# Shaping a nanobody against bacteriophage lambda head decoration protein D

A lone tryptophan stands out in the target, bacteriophage lambda head decoration protein D from Cetobacterium. Its broad indole ring belongs to a site formed by several strands, a loop and a helix.

Target sequence: MKKTEIKTKVLVAGNDITPTTYKMPCTAGEYKSGTIVEWDTSTKKMKPATAAANMFGIIVEDITVGENGMALVYVTGRFDFTECIIPTVHGESKLDYQIKGKEIGIFFAE

Starting nanobody sequence: DVQLQASGGGSVQAGGSLRLSCVASQNISGFDFVGWYRQVPGSQRERVALIIEDGTIYAGSVEGRFTISRDNAKNSIYLQMNNLKPEDSAVYYCRAFDSGSYWGQGTQVTVSS

Modelled complex:
């Protein structure tokens, strides 16, 4: 019998940086653990990031956010980039997230 | 249009303290967040401390040593910096963010060993 590893999402990728979370207002919708988020100035709420340069943090856990709802967001720590959910942006790569992450205390393993 | 004036920088020996101040030209109590960033020449600007409605966020390298606060009546943002290290040497910028991002003109902090 081949043991297929059922990959549990393991977003936090190290113990050298203690992850810190904050509860943030988010636009209504579904968020998956690992979704990279940015601040939307027009709504004054978090939303899925549209570019690496706008990264604020990373959604902690799967959640459906209602109107005026909140979600926990990692703001510091070391994370597995392969478990993150990012927008498709022409010309962007992991490096762009690593660069922005260094500014805000978010580091990516692998 | 918001003008921010940062002050309080200077030279101190390692282990010393400084208090940075940032005064806004208008009421900032309704802004989404306010905070402090720092930049060493040739490096990217980094987030040091941020006040957002539900709390405060600190860079890991300053947690426990720095305290951000605000006084809405004085339109001011502060950064109390204790137990300063040479690695804290940088130009410190205050920021206020609403529909746009407003930056102060920076104040130099130099920590000698």
């Amino acid at each position: 019998m081949k043991k297929t590893e059922i990959k549990t999402k393991v977003l936090v990728a190290g113990n050298d940086i203690t992850p810190t979370t904050y509860k943030m207002p988010c636009t209504a919708g579904e968020y998956k653990s690992g979704t990279i988020v940015e601040w939307d100035t027009s709504t004054k709420k978090m939303k899925p990031a549209t570019a690496a340069a706008n990264m604020f943090g990373i959604i902690v856990e799967d959640i459906t956010v209602g109107e005026n709802g909140m979600a926990l967001v990692y703001v510091t720590g070391r994370f597995d980039f392969t478990e993150c959910i990012i927008p498709t942006v022409h010309g962007e790569s992991k490096l762009d997230y690593q660069i922005k992450g260094k500014e805000i205390g978010i580091f990516f393993a692998e | 249009d918001v003008q921010l004036q940062a002050s309080g920088g200077g030279s101190v020996q390692a282990g010393g303290s400084l208090r940075l101040s940032c005064v806004a030209s208008q009421n900032i109590s309704g802004f989404d967040f306010v905070g402090w960033y720092r930049q060493v020449p040739g490096s990217q600007r980094e987030r040091v401390a941020l006040i957002i409605e539900d709390g405060t966020i600190y860079a890991g390298s300053v947690e426990g040593r720095f305290t951000i606060s605000r006084d809405n009546a004085k339109n001011s943002i502060y950064l109390q910096m204790n137990n300063l290290k040479p690695e804290d040497s940088a130009v410190y910028y205050c920021r206020a963010f609403d529909s746009g991002s407003y930056w102060g003109q920076g104040t130099q902090v130099t920590v000698s060993s």

Numbering is sequential along each chain rather than by an antibody scheme. All structures and effects on binding here come from computer prediction, not from laboratory measurement. Each design is built on the current lead and compared with it, beginning with the starting nanobody.

## CDR2 and the target's strands

The first design makes the substitution Y58T in CDR2, replacing a tyrosine that has no consistent contact with the target. Predicted binding is essentially unchanged, and the substitution is not kept. The threonine only grazes target T20, which suggests that neither side chain contributes much.

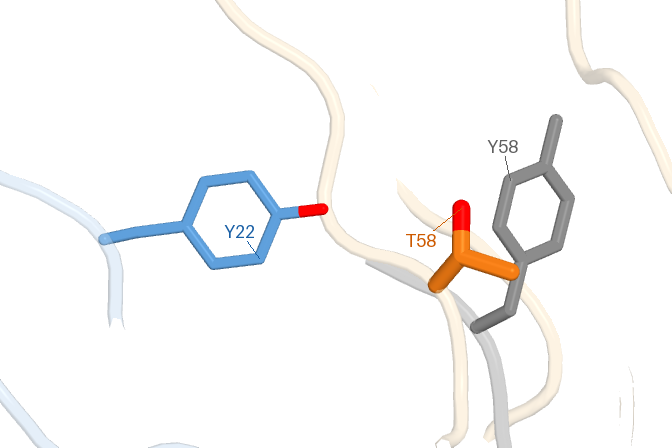
Y58T near target Y22, with the old side chain in gray, the new one in orange and target residues in blue. Throughout, dashed lines are the polar contacts of just the one model drawn; a bond that most other predictions lack is treated as absent in the text.

L50A shortens a CDR2 leucine that rests against target F56. The design is predicted to bind more weakly. It has no reliable placement on the target, so there are no new contacts to inspect, but a methyl group is probably too short to cover the phenyl ring as leucine does.

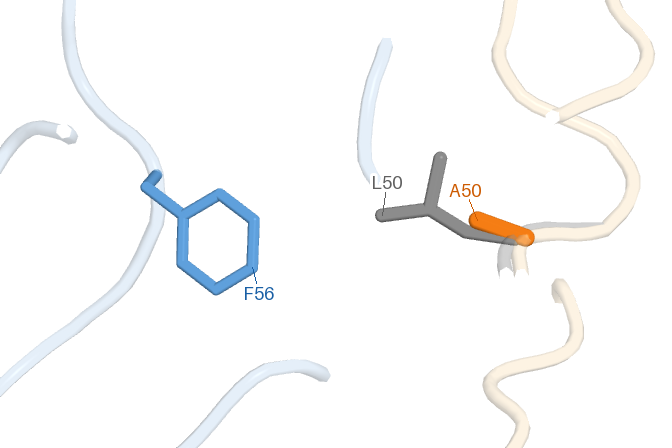
L50A beside target F56, with the variant overlaid on the earlier design's pose.

L50P replaces the same leucine, the partner of target F56, with proline. The predicted effect is negative, and the binding pose is uncertain. Proline also lacks leucine's reach and may distort the backbone as well, so the binder keeps L50.

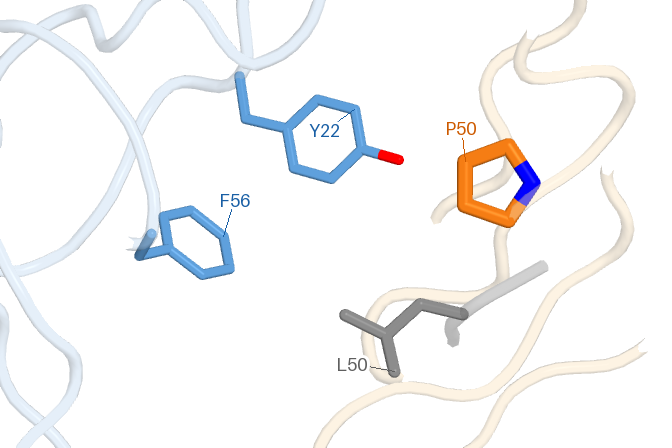
L50P with target Y22 and F56.

## The aromatic patch facing CDR1 and CDR2

F33Y adds a hydroxyl to a CDR1 phenylalanine that makes no persistent target contact in the current lead. This design comes out behind in the prediction, with no well-defined complex. The contacts do not explain why, although a polar group might be awkward in nonpolar surroundings.

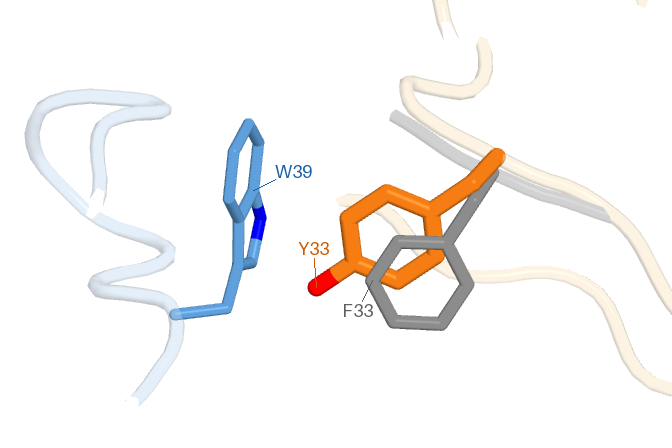
F33Y near target W39, superimposed on the earlier design's pose.

F33L exchanges that same ring, which lacks a regular target partner, for a branched aliphatic chain. The substitution is expected to hurt, and the nanobody's position is again unresolved. Since leucine is also nonpolar, the two results hint that phenylalanine's particular shape matters, and it stays.

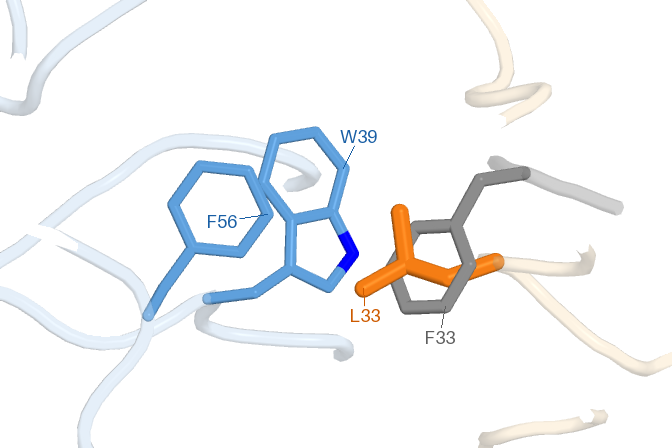
F33L with target W39 and F56.

I57K puts lysine in place of a CDR2 isoleucine nestled among target Y22, F56 and V75. The modelled interface deteriorates, and no dependable pose emerges. The likely cost is burying a charge among hydrophobic side chains. The starting nanobody remains the current lead.

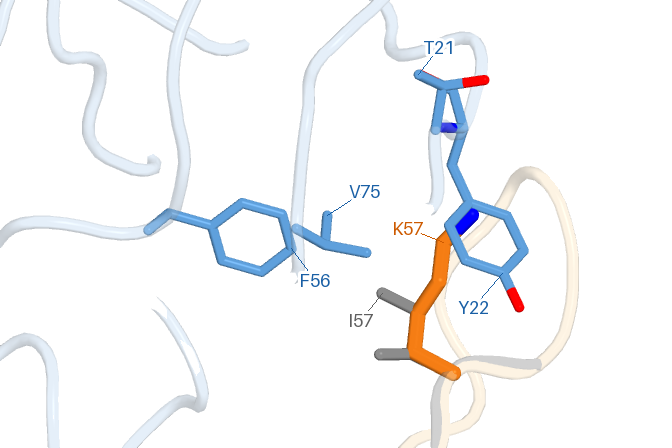
I57K on the earlier design's pose, among target T21, Y22, F56 and V75.

D32Y changes a CDR1 aspartate that lies against target W39 and forms a salt bridge with target K44. The design is predicted to bind far more tightly and becomes the current lead. The tyrosine gives up the salt bridge but touches target M24, P25 and W39, a largely nonpolar surface that plausibly suits a ring better than a carboxylate.

The whole nanobody also shifts. Binder F33 now meets target M24, and binder Q44, in the framework, leans on target I99 and hydrogen bonds to its backbone, while binder I52 leaves target W39. Some of the predicted gain may come from this repositioning.

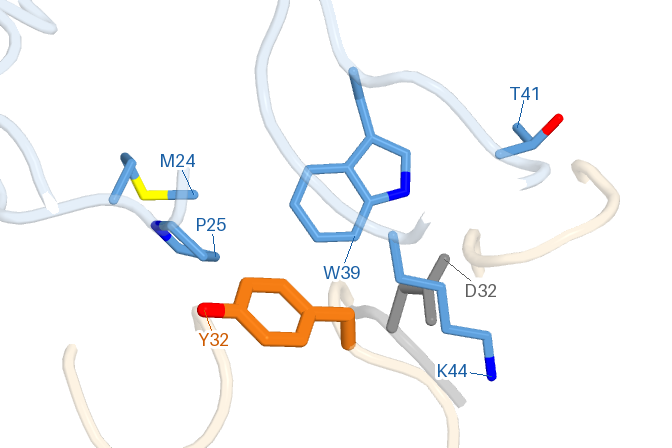
D32Y with target M24, P25, W39, T41 and K44.

I52W enlarges a CDR2 isoleucine that now contacts target Y22 and M24 and has a backbone hydrogen bond to that tyrosine. The modelled interface improves, so I52W joins D32Y in the current lead. Tryptophan keeps both neighbours, though not the hydrogen bond. Elsewhere, binder Y32 loses target M24 and P25, and binder D98 loses target K44. The indole may cover its two partners well enough to outweigh these losses.

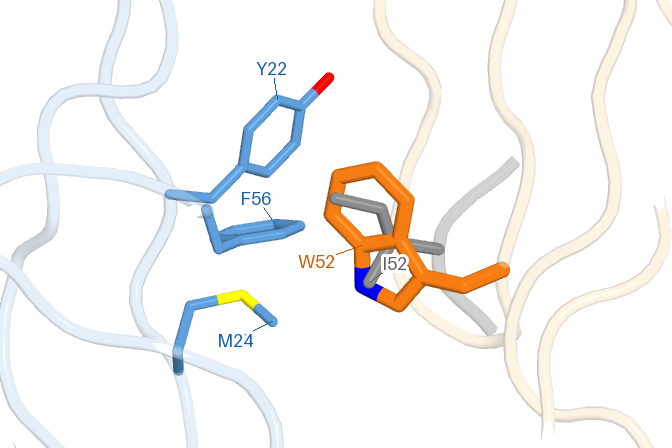
I52W against target Y22, M24 and F56.

D54R reverses the charge of a CDR2 aspartate that only brushes target Y22. The predicted effect is strongly negative, and aspartate is retained. Arginine reaches target M70, but that contact does not account for the decline. Its bulk or charge may unsettle the loop.

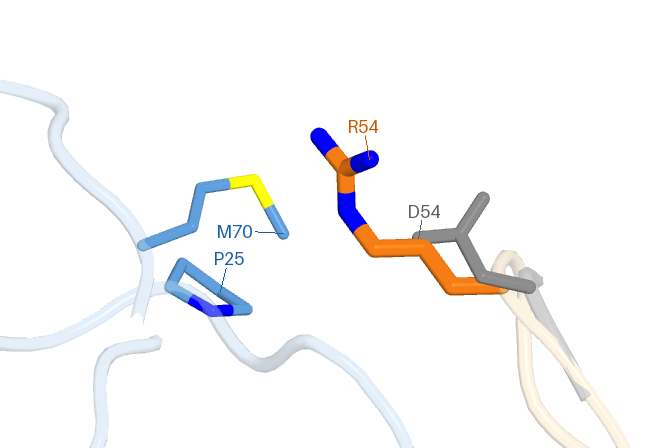
D54R with target P25 and M70.

Y32L puts leucine where the CDR1 tyrosine sits against target W39. This design falls far behind in the prediction and has no trustworthy pose, so tyrosine stays. With both aspartate and leucine faring worse, the position appears to favor an aromatic ring beside the indole, and hydrophobicity alone seems insufficient.

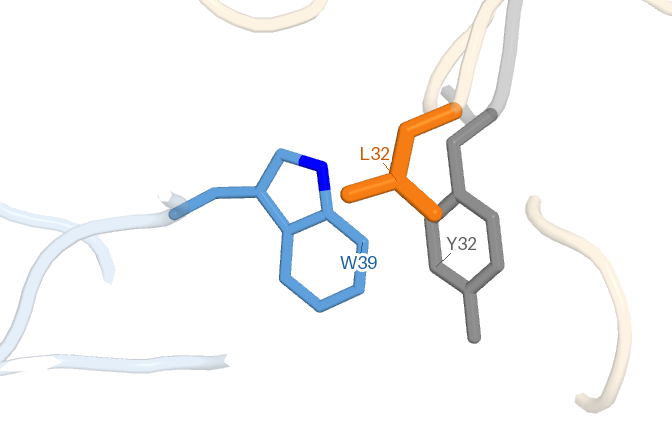
Y32L beside target W39, overlaid on the earlier design's pose.

## CDR2 along target Y22 and V75

I57W introduces tryptophan at the CDR2 isoleucine whose partner in the current lead is target V75. Predicted binding is much weaker, and the nanobody cannot be placed with confidence. The indole is probably too large for the space, and the substitution is dropped.

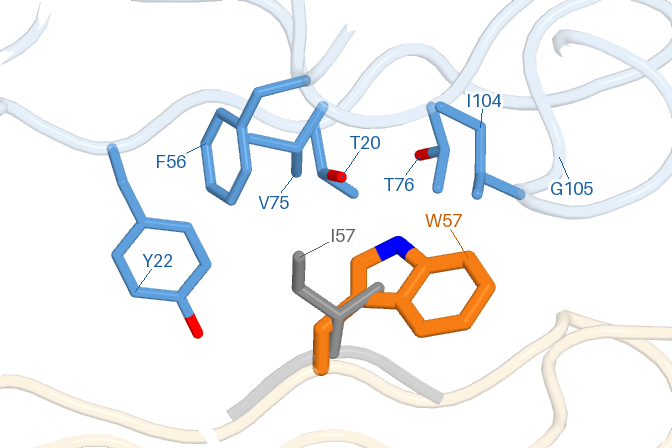
I57W on the earlier design's pose, surrounded by target residues including Y22, F56, V75 and I104.

T56M replaces a CDR2 threonine that makes a backbone hydrogen bond to target Y22. The predicted effect is neutral, so the current lead stands. Methionine preserves the bond, and binder Q44 gains a contact with target K102. A bond made through the main chain can survive a change of side chain, which probably explains the tolerance.

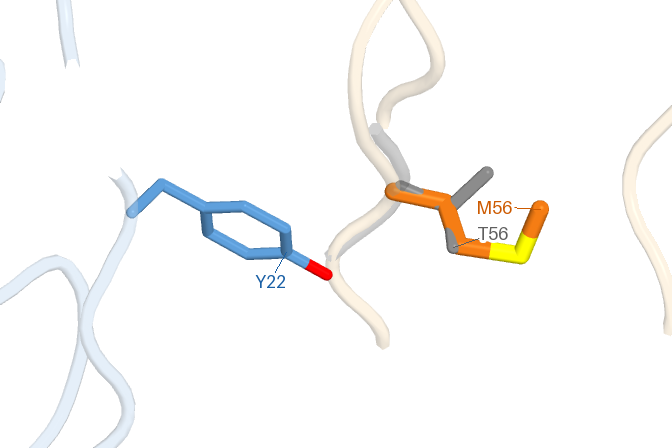
T56M next to target Y22.

I57F swaps the isoleucine touching target V75 for phenylalanine. The modelled interface deteriorates sharply, leaving the geometry of the complex in doubt. Even a single flat ring seems a poor match for the space a compact, branched side chain occupies.

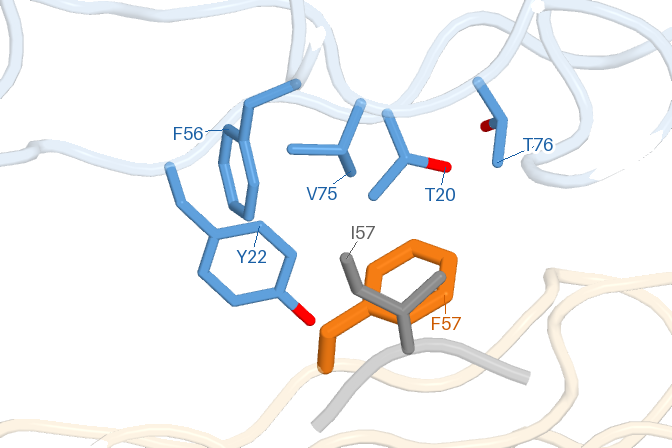
I57F among target T20, Y22, F56, V75 and T76.

I57Y places tyrosine at this same contact with target V75. It is expected to hurt badly, and again no clear pose results. Isoleucine stays, having outperformed lysine and three aromatic residues, which suggests a snug nonpolar site with little tolerance for charge or bulk.

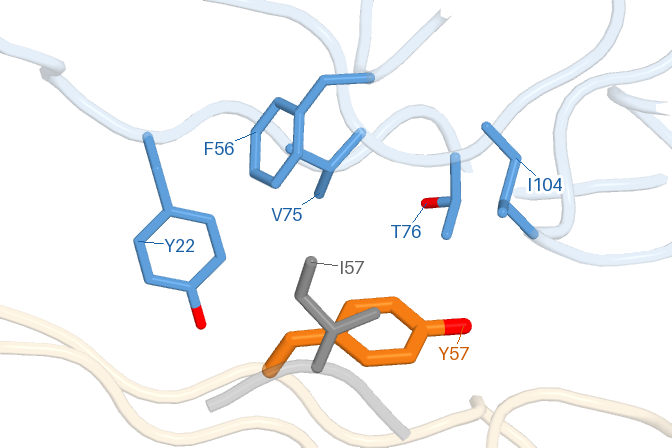
I57Y with target Y22, F56, V75, T76 and I104.

## CDR3 and CDR1 around target W39

F97I replaces a CDR3 phenylalanine that presses on target W39. The design comes out ahead in the prediction, and F97I is carried into the current lead. Isoleucine lets go of the tryptophan and makes only a glancing contact with target T41. The contacts offer no direct explanation, though a smaller side chain might ease crowding around the indole.

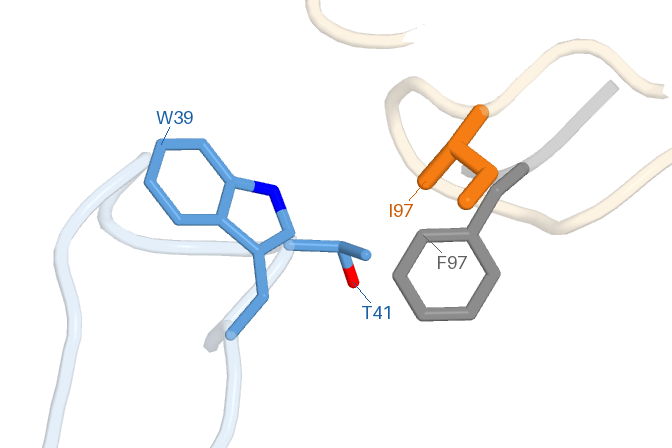
F97I near target W39 and T41.

F33S removes the ring of the CDR1 phenylalanine, which by now touches target M24, W39 and F56. The design is predicted to bind far more weakly and finds no settled pose, so it is discarded. Small, polar serine presumably leaves a gap in this hydrophobic cluster. As with tyrosine and leucine earlier, the result points to a preference for a plain phenyl ring.

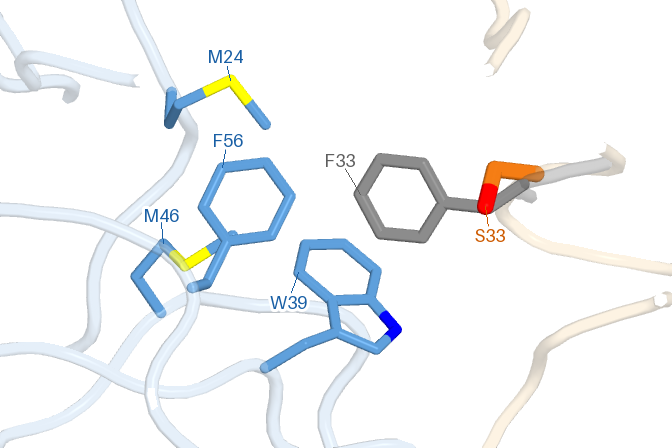
F33S superimposed on the earlier design's pose, with target M24, W39, M46 and F56.

## The whole interface

The best design overall combines D32Y, I52W and F97I. It is predicted to bind far more tightly than the starting nanobody, and its interface is modelled with confidence.

Final sequence: DVQLQASGGGSVQAGGSLRLSCVASQNISGFYFVGWYRQVPGSQRERVALIWEDGTIYAGSVEGRFTISRDNAKNSIYLQMNNLKPEDSAVYYCRAIDSGSYWGQGTQVTVSS

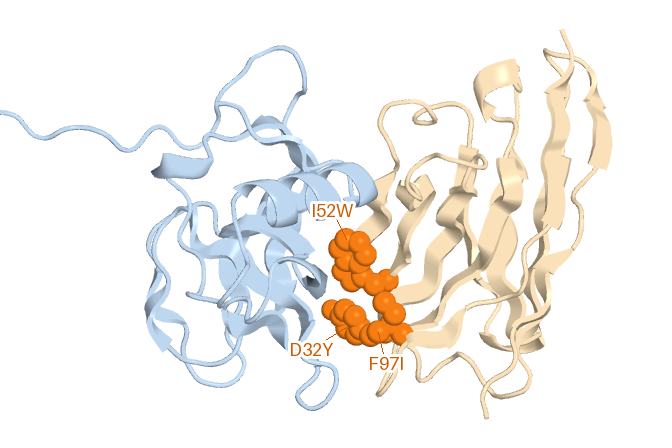
The final complex, with the target in pale blue, the binder in pale orange and the side chains from D32Y, I52W and F97I as orange spheres.

The predictions favor a binder that covers the target's hydrophobic strands with well-placed rings: tyrosine at position 32 against target W39, phenylalanine at 33 among target M24, W39 and F56, and tryptophan at 52 over target Y22 and M24. Branched aliphatic residues are preferred elsewhere, with isoleucine at 57 against target V75, isoleucine at 97 and, at least in the starting pose, leucine at 50.

The modelled framework holds the target's helix, although no substitution tests these contacts. Binder Y37 touches target E103, and binder R45 forms a salt bridge with that glutamate. Binder Q44 hydrogen bonds to the backbone of target I99, and binder R47 to that of target E103 and I104. In the CDRs, backbone hydrogen bonds link binder T56 to target Y22 and binder S99 to target T41.

Binder positions 56 and 58 each tolerate the one substitution tried. The predictions disfavor lysine or aromatic bulk at 57, arginine at 54, alanine or proline at 50, loss of the ring at 32 and every tested alternative to phenylalanine at 33.